Biochemist: How does a helical minibinder cover a strand surface where greasy isoleucines and tyrosines lie among polar groups needing hydrogen-bond partners? The target is a TF-B3 domain-containing protein from Brassiceae.

Target sequence: MNKMILDDPPNPAKIISKQLTKTDLVRNVKLPKKQTESVLTMMTGGTTENLQNGKEVKVLDYIEGNEYTVVLRCTENGKYHFGDGWSTMKHSLKLQEGEILSLYWDYKNQQFIII

Starting binder: SEEERRELAAFLRKLREILRRFHRGEITKEEALAELRRLAEEYPEAFRIFVQFFIENGIENPDELLDFLVENYAEVIERRQ

This is the structural model for those sequences.
């Protein structure tokens, strides 16, 4: 164990931060494994099976007031990415190569918040 | 309220710009922390709302939150190099 005593307090925030590559912008963004897996511990239905089938997740942008839906996926090799919805989100946000995309996981509302 | 949303949006825009300047190497880690602290003082209600996103994940101290954000960006920069 023991989750409630030792494990949960040492990980005070779940954030995924990715410095975007050209490939991330041309294809699907690849998400850092350790940060993504940390988020999955607080995600309802964040199981390997569900991610292999594709799990819809909301992403909220407070600056422009926009909400996106992306499909979080996991390959058989345990690599994580956004599939459907990524193209819409990246174009709406005008994301550029070299920018850092930071996604905070709001576990109570089960959604990402762009920081 | 709508005023609160506008204030939060303004805070977040300035927060992202500070972190981007740090990422680009235009300011040091210490300078970024100082700017973030001044930003929190300039927008105290927006900062309070922003911190609430993190309290349920165990960050209860606003200074801890600012340090966490800067460290996260520092780690991303190191992976790039």
């Amino acid at each position: 164990m023991n989750k409630m005593i030792l494990d949960d307090p040492p990980n005070p925030a779940k954030i995924i931060s990715k410095q975007l590559t050209k490939t991330d912008l041309v294809r699907n963004v690849k998400l850092p494994k350790k940060q993504t897996e940390s988020v999955l511990t607080m995600m309802t239905g964040g199981t390997t099976e569900n991610l292999q089938n594709g799990k819809e997740v909301k992403v909220l942008d407070y600056i422009e007031g926009n909400e996106y839906t992306v499909v979080l996926r996991c390959t058989e090799n345990g690599k994580y990415h956004f599939g459907d919805g990524w193209s819409t989100m990246k174009h709406s946000l005008k994301l550029q190569e070299g920018e850092i995309l930071s996604l905070y996981w709001d576990y109570k509302n089960q959604q990402f918040i762009i920081i | 309220s709508e005023e609160e949303r506008r204030e939060l949006a303004a805070f977040l825009r300035k927060l992202r710009e500070i972190l981007r300047r740090f990422h680009r190497g235009e300011i040091t880690k210490e300078e970024a922390l100082a700017e973030l602290r001044r930003l929190a003082e300039e927008y105290p209600e927006a900062f309070r709302i922003f911190v609430q996103f993190f309290i349920e994940n165990g960050i209860e101290n606003p200074d801890e939150l600012l340090d966490f954000l800067v460290e996260n960006y520092a780690e991303v920069i190191e992976r790039r190099q």

Structural biologist: Every structure and binding outcome here is computed, with no measurement behind it. Each candidate is compared with the reference, the best design so far.

Biochemist: Binder L12, in helix 1, rests against target I63. What's L12→G likely to do to binding?

Structural biologist: Likely nothing, so leucine stays. Glycine only grazes I63, but binder R16 gains a salt bridge to target D61, which may compensate.

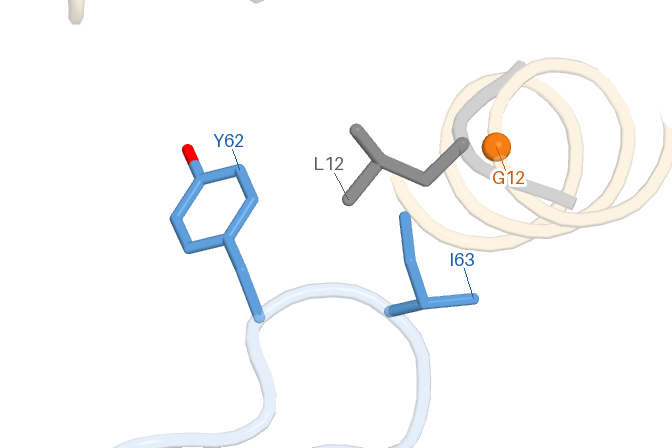
L12→G beside target Y62 and I63, with the old side chain gray, the new orange and target residues blue. Only one of the repeated predictions is pictured each time, with dashes for its possible hydrogen bonds; a bond that most other predictions lack is treated as absent in the text.

Biochemist: Binder G58, in a loop, has no steady target contact. Is G58→Y favourable or unfavourable?

Structural biologist: Strongly unfavourable, by prediction, and no reliable binding arrangement emerges. The loop may need glycine's small size or backbone freedom.

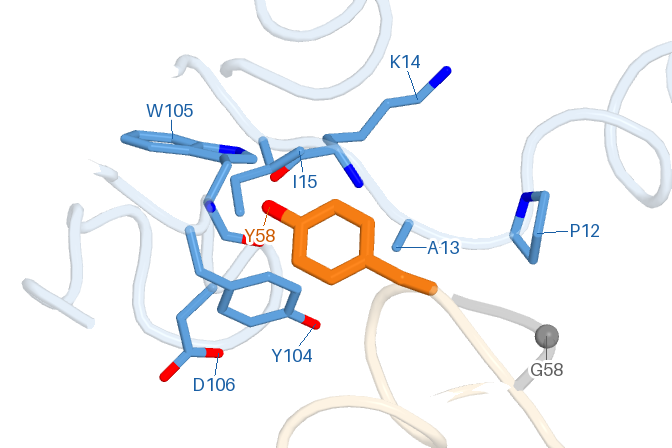
G58→Y overlaid on the reference pose, near target P12, A13 and Y104.

Biochemist: Helix 3's F53 touches target Y62, Y104 and I113; helix 4's F68 touches target A13 and I15. Is F53→D + F68→A a gain or a loss?

Structural biologist: Seemingly a wash in the model, so neither is kept. D53 meets target Y107, while A68 loses contact. Binder L69 now reaches target I15, perhaps replacing some lost packing.

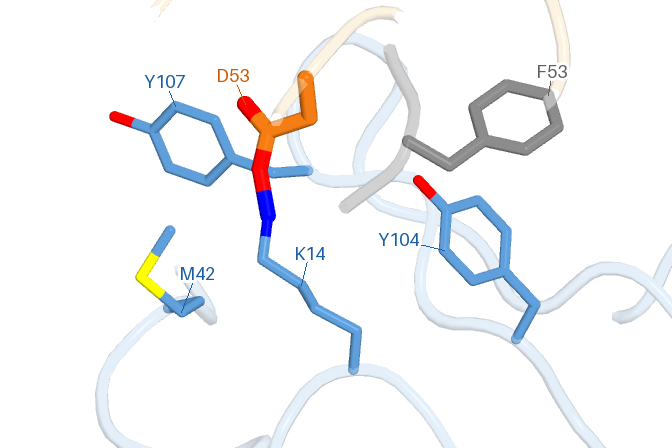
F53→D near target Y104 and Y107, with the old binder overlaid on the new pose.

Biochemist: Binder R80, in the tail, hydrogen-bonds to target Q19. What's R80→I likely to do?

Structural biologist: Sharply diminish predicted binding, leaving the binder's placement uncertain. Isoleucine's side chain cannot hydrogen-bond, which may be the cost.

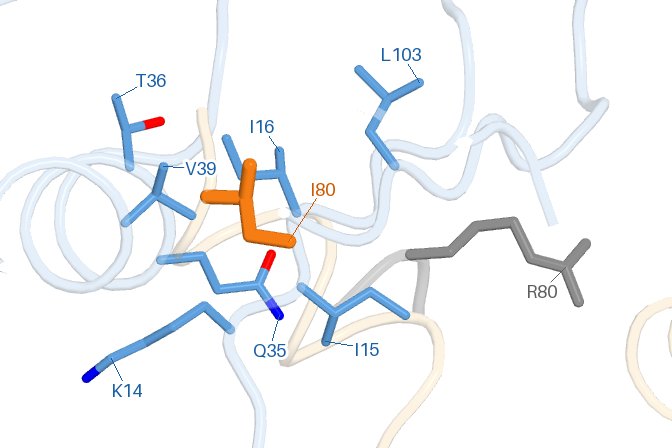
R80→I overlaid on the reference pose, near target I15, I16 and Q35.

Biochemist: The binder's loop residue I59 grazes target P12 and A13; helix 4's L69 has no steady partner. Is I59→M + L69→E favourable or unfavourable?

Structural biologist: Favourable, as computed, and this becomes the reference. M59 settles against P12, E69 hydrogen-bonds to target Y104, and binder N57 bonds to the backbone of target W105. Both packing and polar pairing may help; the swaps' contributions cannot be separated.

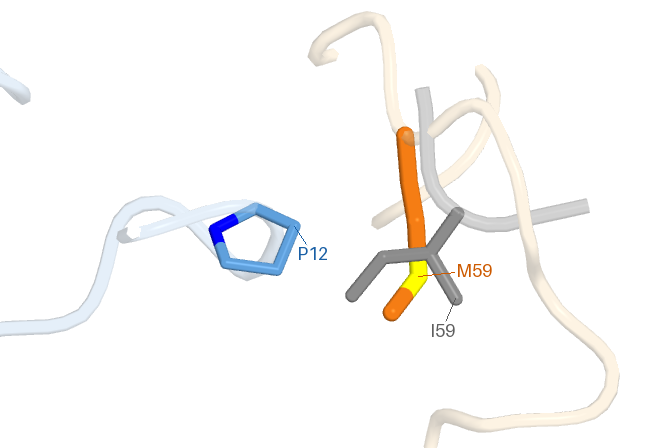
I59→M beside target P12, with the old binder overlaid on the new pose.

Biochemist: Binder N72, in helix 4, hydrogen-bonds to target S17 and Q35. Is N72→D a gain or a loss?

Structural biologist: A large predicted loss, with no dependable pose. Asparagine both donates and accepts hydrogen bonds; aspartate only accepts, and its charge is probably costly to bury.

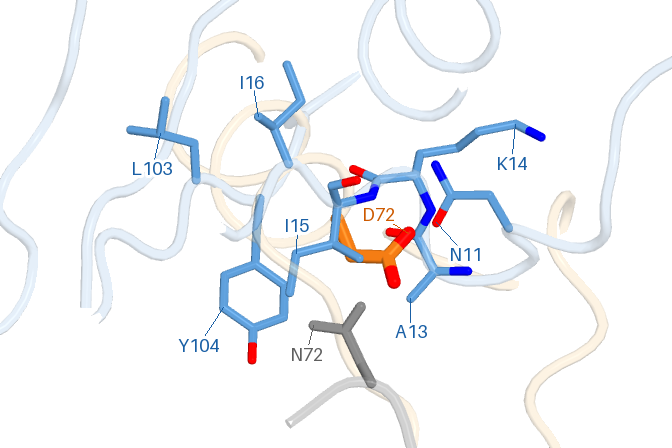
N72→D overlaid on the reference pose, near target K14, I15 and I16.

Biochemist: Helix 1's R13 lies against target I63 and forms a salt bridge with target E64. What's R13→D likely to do?

Structural biologist: Diminish binding, the prediction says. The pose becomes uncertain, plausibly because attraction to E64 turns into repulsion.

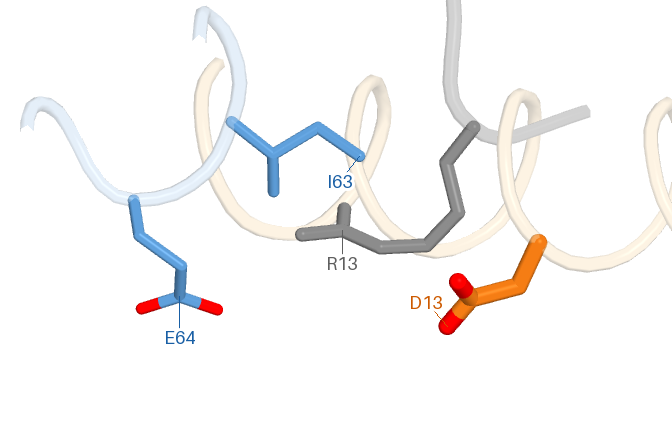
R13→D beside target I63 and E64.

Biochemist: Helix 1's H23 touches target I100 and hydrogen-bonds to target Q19 and the G98 backbone. Is H23→V favourable or unfavourable?

Structural biologist: Favourable in the model, and V23 joins the reference. Valine keeps only the I100 contact, while binder Y73 gains a hydrogen bond to target S102. Histidine's bonds may scarcely have repaid the cost of shedding water.

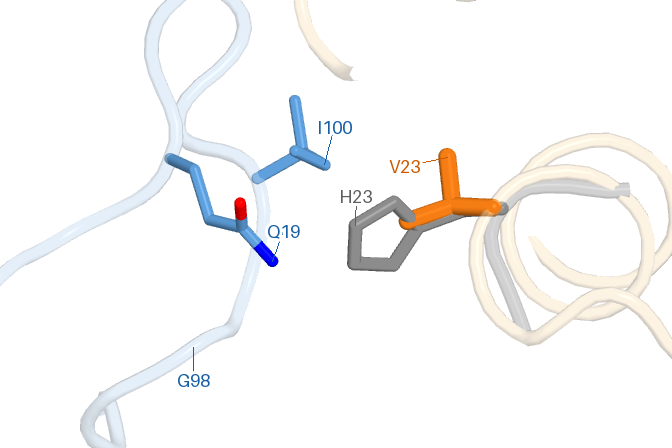
H23→V beside target Q19, G98 and I100.

Biochemist: Binder E60, in a loop, has no lasting target contact. Is E60→A a gain or a loss?

Structural biologist: Seemingly a loss, as computed. Alanine just brushes target K3, and the contacts don't explain the result.

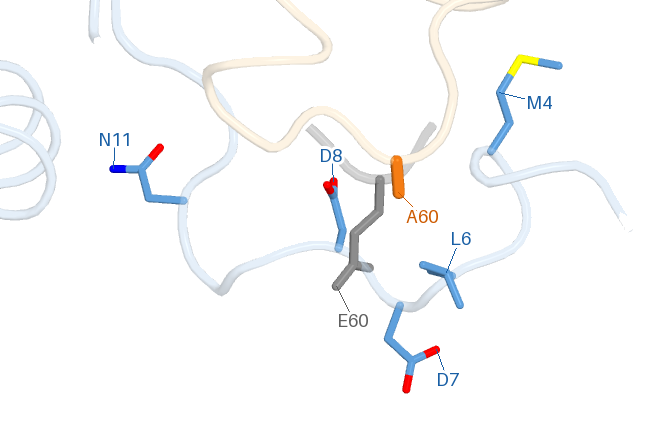
E60→A near target M4, D7 and D8.

Biochemist: Binder R13 meets target I63 and E64; helix 3's N57 touches target K14 and bonds to the W105 backbone. What's R13→M + N57→S likely to do?

Structural biologist: Greatly diminish expected binding. The binder shifts, with M13 still against I63 and S57 against target A13. Losing the salt bridge, the backbone bond or both could be responsible.

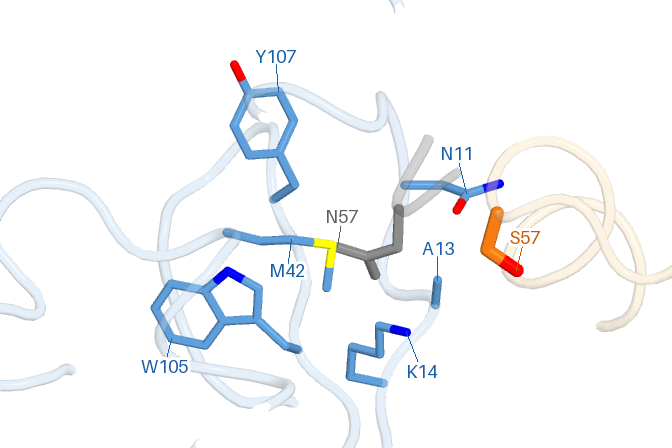
N57→S near target A13, K14 and W105.

Biochemist: Is N57→R alone, replacing that same backbone partner, favourable or unfavourable?

Structural biologist: Unfavourable, by prediction. Arginine forms a salt bridge with target D106, but the binder moves and its F54 leaves target A13. A compact amide probably fits the target backbone better.

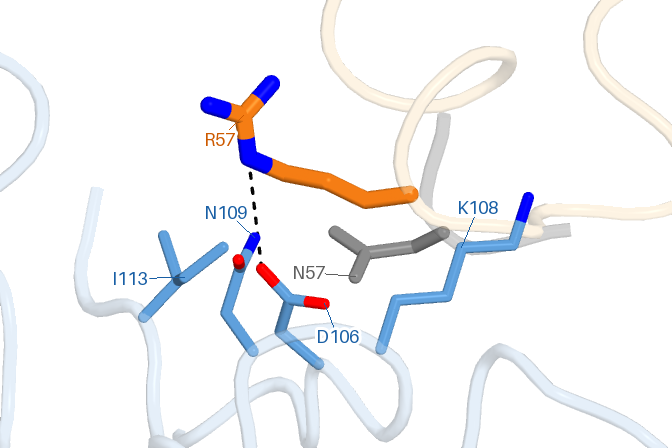
N57→R near target D106 and K108, with the old binder overlaid on the new pose.

Biochemist: Helix 4's V76 sits on target S17, K18 and Q19. Is V76→E a gain or a loss?

Structural biologist: A large modelled loss. Glutamate keeps those contacts and bonds to the Q19 backbone, but binder N72 loses its bond to target Q35. Burying a charge may cost more than the new bond returns.

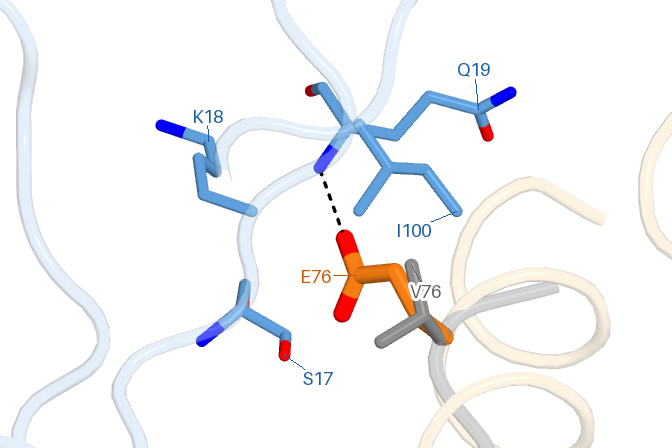
V76→E beside target S17, K18, Q19 and I100.

Biochemist: Helix 1's A9 lightly touches target Y62 and I63. What's A9→V likely to do?

Structural biologist: Enhance predicted binding, so V9 enters the reference. Valine only skims I63, while binder N57 switches from the backbone of target W105 to that of Y107. The local contacts offer no clear explanation.

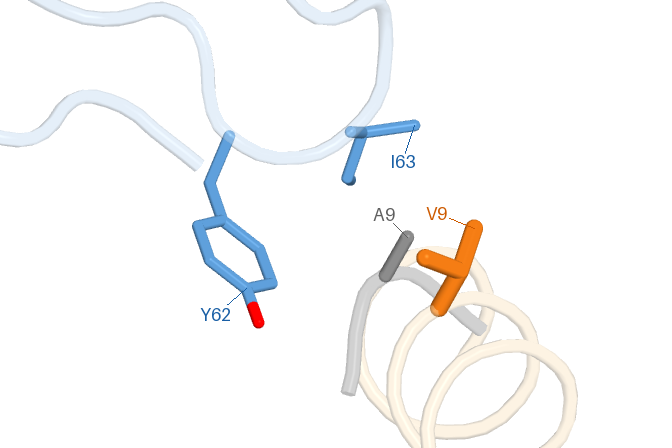
A9→V beside target Y62 and I63.

Biochemist: Binder E60 still lacks a steady partner; helix 4's Y73 leans on target I100 and bonds to S102. Is E60→A + Y73→K favourable or unfavourable?

Structural biologist: Strongly unfavourable, as computed. The pose moves, and neither new residue holds the target. Losing tyrosine's ring and hydroxyl may add to the penalty E60→A carries alone.

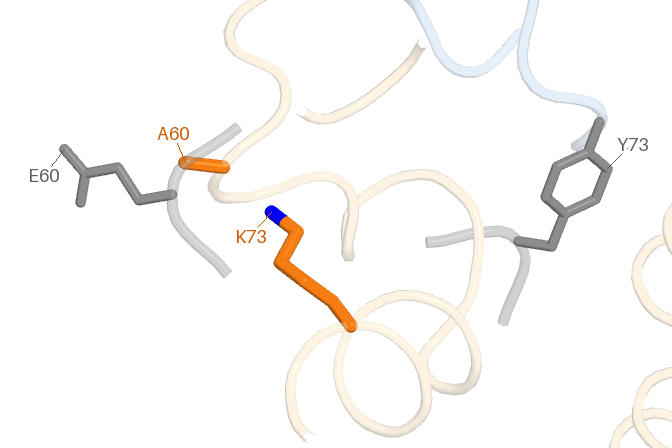
E60→A + Y73→K, with the old binder overlaid on the new pose.

Biochemist: The binder's loop residue M59 contacts target P12, and its N72 bonds to target S17 and Q35. Is M59→F + N72→D a gain or a loss?

Structural biologist: A heavy predicted loss, without a trustworthy pose. N72→D is damaging by itself, so this says little about phenylalanine.

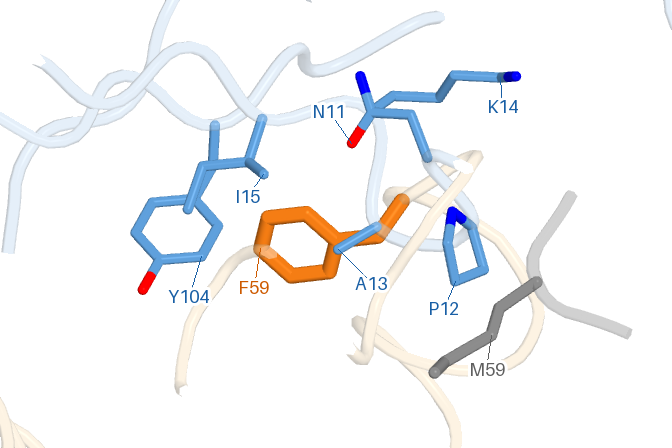
M59→F overlaid on the reference pose, near target P12 and A13.

Biochemist: Helix 3's I49 makes no steady target contact, while binder Y73 engages target I100 and S102. What's I49→Q + Y73→K likely to do?

Structural biologist: Greatly diminish modelled binding. Q49 stays unengaged, K73 merely grazes target I15, S102 and Y104, and binder N72 loses target Q35. Both candidates carrying Y73→K fare badly, which implicates that swap without isolating it.

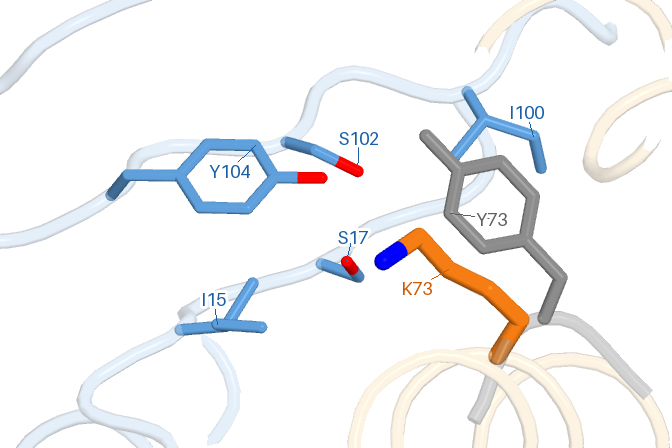
Y73→K near target I100, S102 and Y104.

Biochemist: Which design comes out best overall?

Structural biologist: The one carrying A9→V + H23→V + I59→M + L69→E, predicted to be far better than the start, with a confidently modelled interface.

Final binder: SEEERRELVAFLRKLREILRRFVRGEITKEEALAELRRLAEEYPEAFRIFVQFFIENGMENPDELLDFEVENYAEVIERRQ

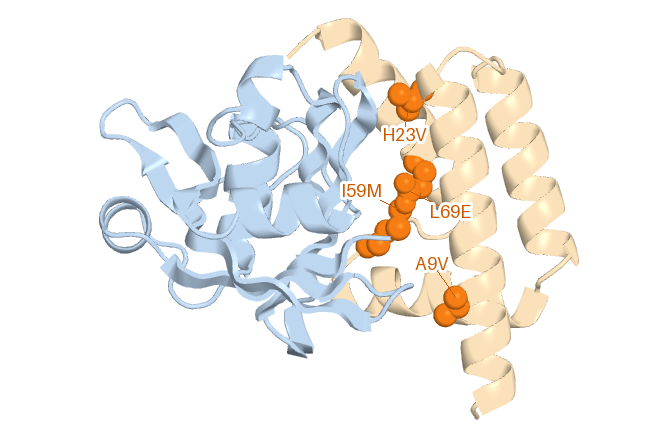
The final complex, target pale blue and binder pale orange, with side chains that differ from the start as orange spheres.

Biochemist: So what does this target want from a binder?

Structural biologist: The predictions favour nonpolar cover interspersed with well-placed hydrogen bonds. On binder helix 4, that means glutamate at 69 for target Y104, a neutral amide at 72 for target S17 and Q35, tyrosine at 73 for target I100 and S102, and a compact nonpolar residue at 76 over target S17 to Q19. Elsewhere, binder V23 covers target I100, M59 meets target P12, N57 pairs with target backbone, and R13 offers positive charge to target E64. Binder L12, F53 and F68 supply packing but appear replaceable, at least in the starting design.

The predictions disfavour acids at binder positions 13, 72 and 76, arginine at 57 and probably lysine at 73. They also favour keeping the binder's G58, E60 and R80, even though these hold no steady target contact in the final complex.